Scientist: The target is the polymerase beta nucleotidyltransferase domain-containing protein: MHLSEECKKKIVDFLREKFKPKFIYLFGSFAKGEGREDSDIDLAIYTDEVIGPYDLFLAANLLSFEVKRDVQIVHLKDTTTVFAAQIVGTREVLYCEDEQQMAYYNIRALKDYAKLNEERKMILDAIERDGKIYG

The starting nanobody is: EVQLVESGGGLVQPGGSLRLSCTASGMFSSLDAMGWYRQAPGNQRELAATIPIGPPTLYADSVKGRFTISRDKNTVYLQMNSLKPEDTAVYYCHLKQYRYKNMPFKYWGQGTQVTVSS

Co-folded model of the target and the binder:
């Protein structure tokens, strides 16, 4: 199932008020149309505001009561390379006020992931060569 | 691995009280939230109360004023007063633990039954 437009509006209004995001992504099961009655709402925001890591955690708790589902919120500036690529690759854009910055972020995330995969392959190939020695 | 152990459920008459407790083993975190979800038969699981490190403590509208969540280190308590038949549910302890640059870790207890009937 998908999130309702009413639910999406509540999410966007809440996050815009608290964090002034440049853009907001929905990802995970609801973004894929595979949400269930017990599925979480997984959100990612991008903002130039200075945000403490706990601020999003607390905001997710508040938003969970508003939308009556468990909510997780991550900052797109503060994700691992693999996680950022997963978010970008499965995203639904809920809000965007800066298309150029969003495009730049998406491109950078996918390029970093491609570079990581290239480096990981070289390391795994080296381990496989050395591992043949152990028998 | 974190494990959550609940206790304190039972059968109580309308207007009565119960106190739930839940202890998390093998954890200390400066950034987490513990809480209680509940699930009545045939219904979705709903968040009843949560207490993060620091304010605010949060309650569902349906329990506000009747339930009080409190915490001592890795143990969370739910004091349930003025219980009503609609509070009948399995109550699950929940821990959401902040994780650097990733989704939080989430843990669930096995659940404890609370039954409110005359």
């Amino acid at each position: 199932m998908h999130l309702s437009e009413e639910c999406k509006k509540k999410i966007v209004d809440f996050l815009r008020e608290k964090f002034k995001p440049k853009f907001i992504y929905l990802f995970g099961s609801f973004a894929k149309g595979e949400g269930r009655e017990d599925s979480d709402i997984d959100l990612a925001i991008y903002t130039d505001e200075v945000i403490g890591p706990y601020d999003l955690f607390l905001a997710a708790n508040l938003l969970s009561f508003e939308v009556k589902r468990d909510v997780q919120i991550v900052h797109l500036k503060d994700t691992t390379t693999v996680f950022a690529a997963q978010i970008v690759g499965t995203r639904e854009v809920l809000y965007c006020e800066d298309e150029q910055q969003m495009a730049y972020y998406n491109i950078r995330a996918l390029k970093d992931y491609a570079k990581l995969n290239e480096e990981r392959k070289m390391i795994l190939d080296a381990i496989e060569r050395d591992g043949k020695i152990y028998g | 691995e974190v494990q959550l152990v609940e206790s304190g459920g039972g059968l109580v008459q309308p207007g009565g009280s119960l106190r739930l407790s839940c202890t998390a083993s093998g954890m200390f975190s400066s950034l987490d939230a513990m809480g209680w979800y509940r699930q009545a038969p045939g219904n979705q699981r709903e968040l009843a109360a949560t207490i993060p490190i620091g304010p605010p403590t949060l309650y569902a509208d349906s329990v506000k004023g009747r339930f009080t969540i409190s915490r001592d280190k890795n143990t969370v308590y739910l004091q349930m007063n003025s219980l009503k038949p609609e509070d009948t549910a399995v109550y699950y302890c929940h821990l959401k633990q902040y994780r650097y640059k990733n989704m939080p870790f989430k843990y669930w207890g096995q659940g404890t039954q609370v039954t409110v009937s005359s």

Colleague: All structures and shifts in binding here are computed predictions, with no measurement to confirm them.

Scientist: Numbering each chain sequentially, what happens with isoleucine in place of the binder's Leu58 and tryptophan in place of Gln97?

Colleague: Computed binding goes down. In CDR2, Leu58 lies against the target's Asn61, Leu62 and Phe65, and isoleucine loses Asn61. In CDR3, tryptophan only grazes the target's Phe57, as glutamine does, so its bulk adds little contact.

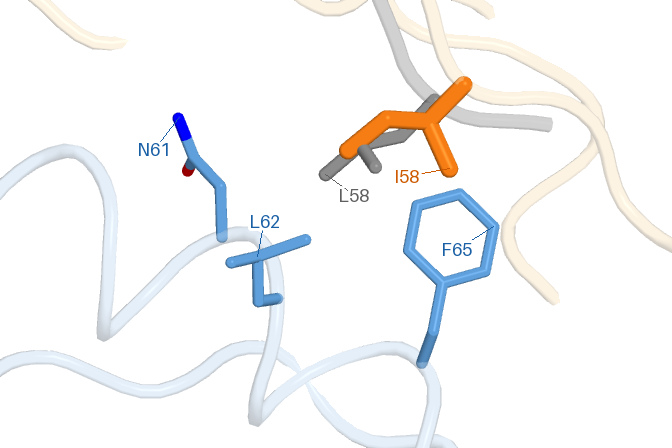
Isoleucine in place of Leu58 near the target's Asn61, Leu62 and Phe65, with the old side chain gray, the new one orange and target residues blue. Here and below, any dashes link polar atoms that lie close in one sampled model; the text counts only contacts that most of the models share.

Scientist: And leucine in place of Asn102, in CDR3?

Colleague: It ranks about level with the template, which stays. Either side chain rests on the target's Phe83, and the binder's Lys101 gains a backbone hydrogen bond to target Thr79. Extra hydrophobicity here brings no evident benefit.

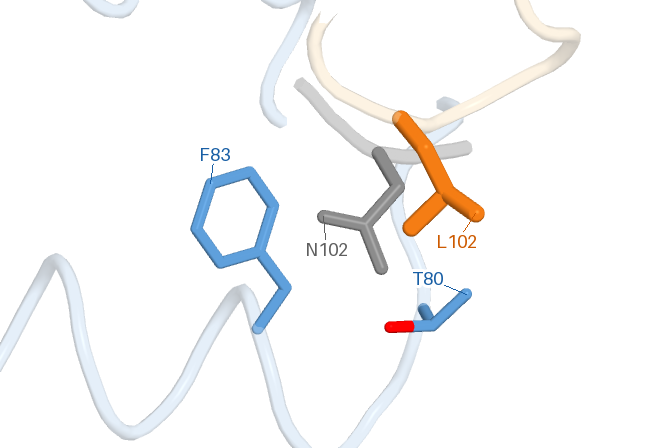
Leucine in place of Asn102, with the target's Thr80 and Phe83.

Scientist: What about methionine in place of Leu31 and serine in place of Asp32, in CDR1?

Colleague: The modelled interface improves, making this the template. Position 31 still leans on the target's Tyr54, and position 32 keeps its backbone hydrogen bond to it. Flexible methionine may fit better, or shedding a charge may help, but the unchanged contacts cannot say.

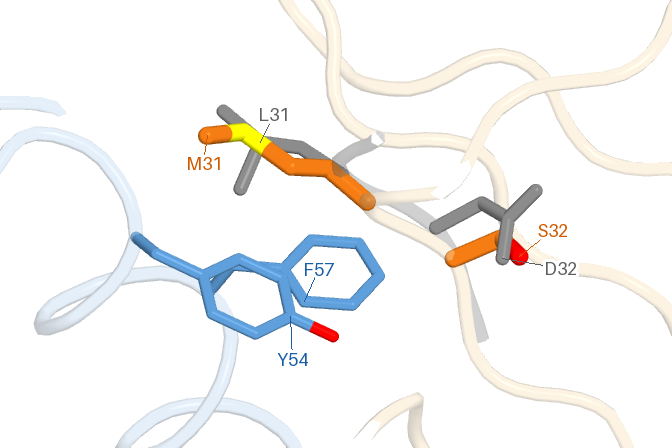
Methionine in place of Leu31 and serine in place of Asp32, with the target's Tyr54 and Phe57.

Scientist: Arginine in place of Tyr98 and methionine in place of Asn102?

Colleague: That variant underperforms in silico. Like CDR3's Tyr98, arginine touches the target's Pro53 and Phe57 and hydrogen-bonds to the Pro53 backbone. Methionine settles against target Thr80, but the binder's Ser32 loses its bond to Tyr54. An aromatic ring may suit this nonpolar patch better than a charge.

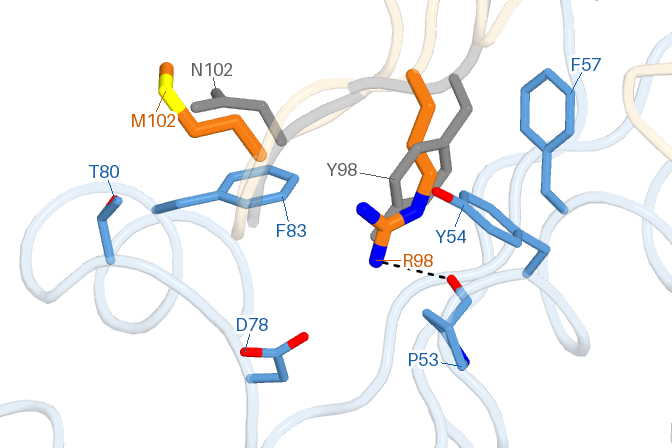
Arginine in place of Tyr98 and methionine in place of Asn102, with the target's Pro53, Phe57, Thr80 and nearby residues.

Scientist: Proline in place of Ala33 and glutamate in place of Pro52?

Colleague: It ranks far lower, and the complex can no longer be modelled reliably. In the template, these residues meet the target's Phe57 and Leu58, respectively. Proline could distort CDR1, or glutamate could bring a CDR2 charge against a hydrophobic surface.

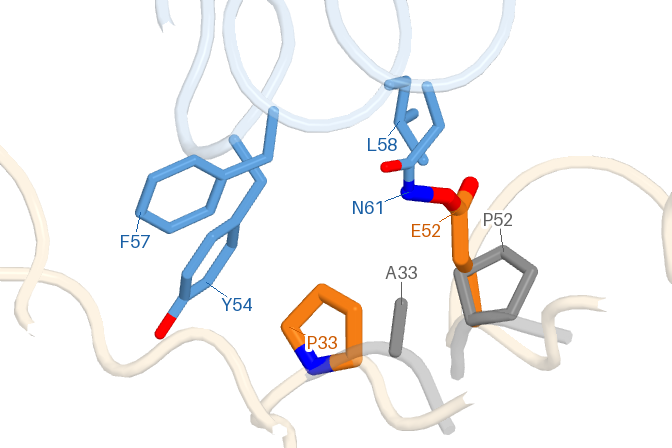
Proline in place of Ala33 and glutamate in place of Pro52, with the target's Tyr54, Phe57, Leu58 and Asn61.

Scientist: How do leucine in place of Ile53 and leucine in place of Tyr59 fare, in CDR2?

Colleague: The pair is inferior by the score. Position 53 loses its backbone hydrogen bond to the target's Tyr54, while position 59 only skims target Phe65 either way. The binder's Tyr98 also loses its bond to Pro53, suggesting a disturbance beyond this loop.

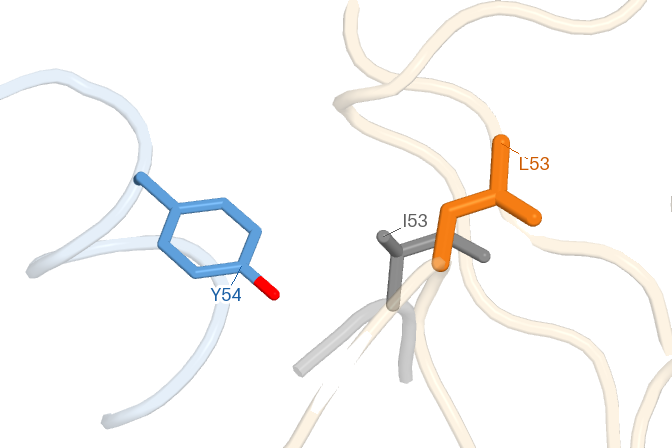
Leucine in place of Ile53, with the target's Tyr54.

Scientist: Threonine in place of Met103?

Colleague: Computed binding drops sharply, and no trustworthy binding arrangement emerges. Met103 reaches from CDR3 to the target's Phe27, Asp42, Gln72 and Phe83. Short, polar threonine probably cannot fill the space by those two rings.

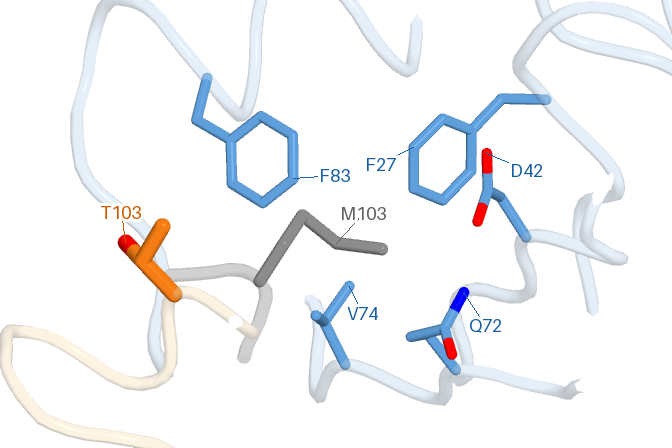
Threonine in place of Met103, laid onto the template's pose, with the target's Phe27, Asp42, Gln72, Val74 and Phe83.

Scientist: Threonine in place of Ser32, with valine in place of Tyr98?

Colleague: The modelled interface deteriorates. Threonine preserves the backbone bond to the target's Tyr54. Valine keeps target Phe57 but loses both the contact and the hydrogen bond with Pro53, so hydrophobicity without reach seems insufficient.

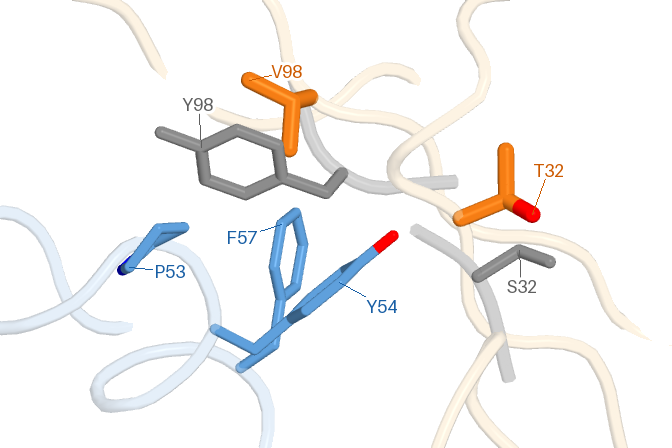
Threonine in place of Ser32 and valine in place of Tyr98, with the target's Pro53, Tyr54 and Phe57.

Scientist: Glutamate in place of Tyr98 and glycine in place of Lys101?

Colleague: This variant ranks lower. Glutamate likewise holds the target's Phe57 but gives up Pro53. Lys101 lies along the target's Asp78 and Thr79, which glycine, lacking a side chain, merely brushes. Either loss could matter.

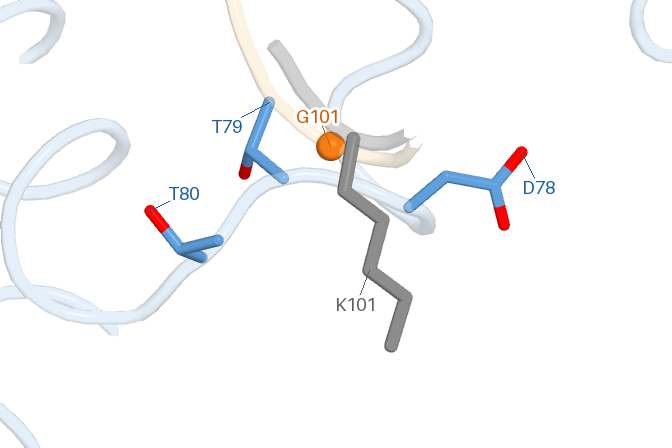
Glycine in place of Lys101, with the target's Asp78, Thr79 and Thr80.

Scientist: In CDR1, asparagine in place of Ser30 and threonine in place of Ser32?

Colleague: Together they underperform in silico. Position 30 has no consistent contact before or after, and position 32 loses its bond to the target's Tyr54. Threonine keeps that bond in the earlier pairing, so it may not be solely responsible.

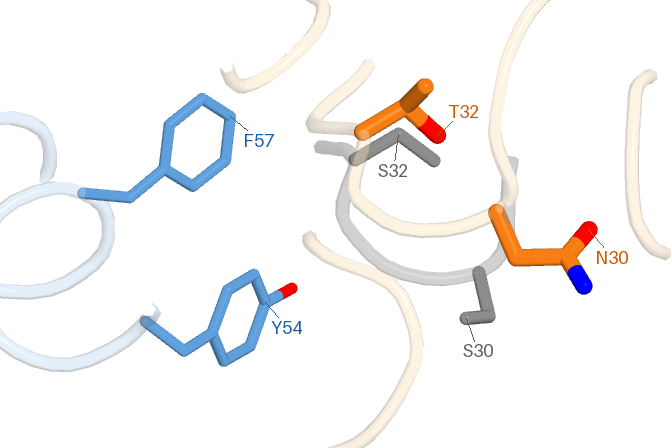
Asparagine in place of Ser30 and threonine in place of Ser32, with the target's Tyr54 and Phe57.

Scientist: Arginine in place of Ser30 and aspartate in place of Tyr98?

Colleague: The result is far inferior by the score. Arginine finds no lasting partner, while aspartate loses the target's Pro53 and scarcely reaches Phe57. The binder's Ser32 and Pro52 also lose their holds on target Tyr54 and Leu58. A short acid probably suits this patch poorly.

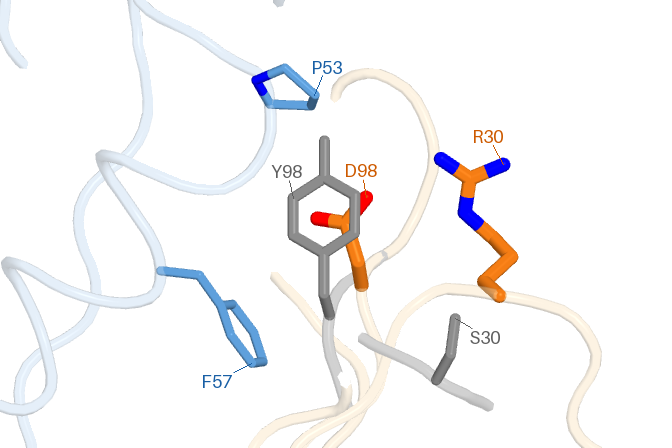
Arginine in place of Ser30 and aspartate in place of Tyr98, with the target's Pro53 and Phe57.

Scientist: Valine in place of Ile53 and isoleucine in place of Leu58?

Colleague: Computed binding falls. Both retain their contacts, valine with the target's Tyr54 and isoleucine with Asn61, Leu62 and Phe65. The binder's Tyr98 loses its bond to Pro53, though the local contacts don't explain why.

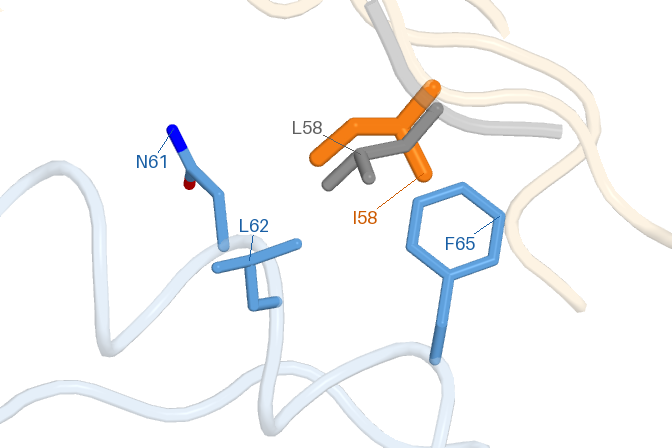
Isoleucine in place of Leu58, with the target's Asn61, Leu62 and Phe65.

Scientist: Lysine in place of Ala33 and phenylalanine in place of Tyr100?

Colleague: This outperforms the template in silico and replaces it. Lysine keeps alanine's contact with the target's Phe57, and adds hydrogen bonds to Asn61 and Ser64 and a salt bridge to Asp70. In CDR3, tyrosine only grazes target Asp78, whereas phenylalanine nestles against Pro53, Leu56 and Asp78.

The nanobody also shifts: its Met31 gains target Pro53 and Phe57, its Ser32 loses the Tyr54 bond, and its Leu47 and Thr50 leave Phe65. Both charge pairing and nonpolar contact plausibly contribute.

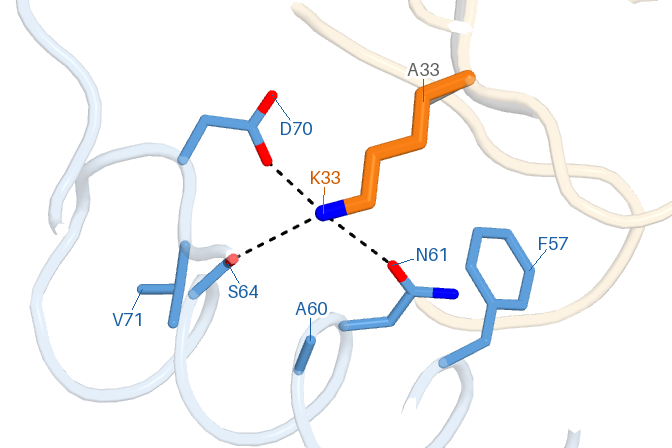
Lysine in place of Ala33, with the old binder laid onto the new pose and target residues including Phe57, Asn61, Ser64 and Asp70.

Scientist: Tyrosine in place of Ser30 and leucine in place of Met31?

Colleague: Computed binding is essentially unchanged, so the template stands. Tyrosine makes no stable contact, and leucine covers the target's Pro53, Tyr54 and Phe57 as methionine does. The binder's Lys33 loses its bond to Ser64 at little apparent cost.

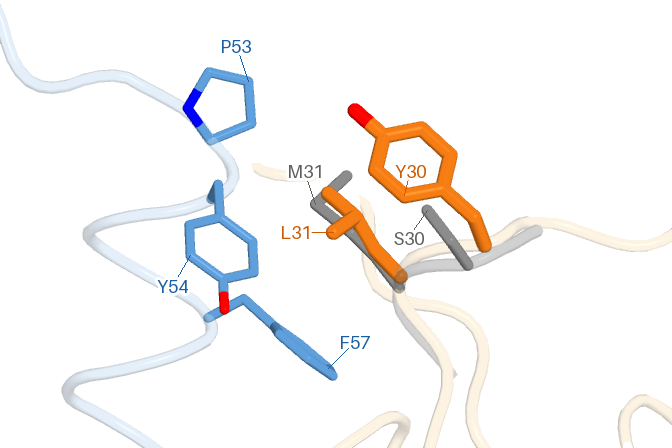
Tyrosine in place of Ser30 and leucine in place of Met31, with the target's Pro53, Tyr54 and Phe57.

Scientist: And isoleucine in place of Met31, alone?

Colleague: The modelled interface deteriorates badly. Position 31 comes away from the target's Pro53, Tyr54 and Phe57, and the framework's Gln44 and Arg45 lose target Glu37 and Asp38, though CDR3 gains contacts. Since leucine is tolerated, isoleucine's branch next to the backbone is the likely difficulty.

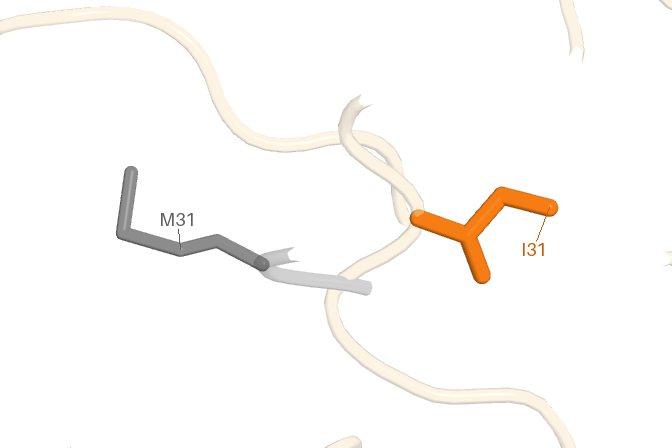
Isoleucine in place of Met31, with the old binder laid onto the new pose and no target residue close enough to draw.

Scientist: Threonine in place of Ile53?

Colleague: It ranks higher and becomes the template. Isoleucine just skims the target's Tyr54, and threonine lightly touches Tyr54, Phe57 and Asn61. A smaller, polar group may suit this edge in the shifted pose, but such faint contacts leave the cause uncertain.

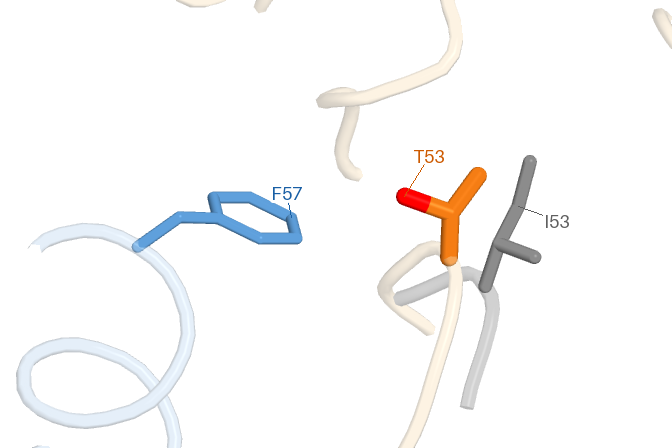
Threonine in place of Ile53, with the target's Phe57.

Scientist: Which design is best overall?

Colleague: That one, carrying the mutations to Met31, Ser32, Lys33, Thr53 and Phe100. It ranks far above the start, with a confidently predicted interface: EVQLVESGGGLVQPGGSLRLSCTASGMFSSMSKMGWYRQAPGNQRELAATIPTGPPTLYADSVKGRFTISRDKNTVYLQMNSLKPEDTAVYYCHLKQYRFKNMPFKYWGQGTQVTVSS

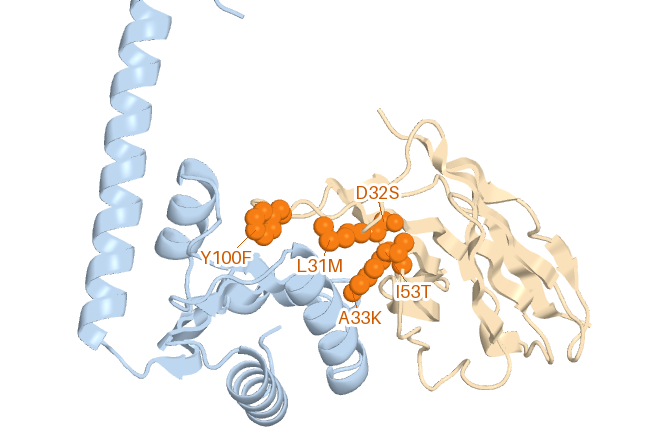
The whole final complex, target pale blue and binder pale orange, with side chains that differ from the start as orange spheres.

Scientist: So what does this target want from a binder?

Colleague: The predictions favor nonpolar cover for the target's Pro53, Tyr54 and Phe57, from methionine or leucine at binder position 31 and aromatic rings at 98 and 100. They favor long, hydrophobic Met103 against the target's Phe27 and Phe83, and threonine over isoleucine at 53 in the final pose. Positive charges meet the target's acids: Lys33 with Asp70, Lys96 with Asp40 and Asp70, Lys106 with Asp40, and Arg45 with Asp38.

They disfavor isoleucine at binder position 31 and threonine at 103. With less certainty, since these come in pairs, they also argue against replacing Tyr98 with small or charged residues, isoleucine at 58, threonine at 32, and combining proline at 33 with glutamate at 52.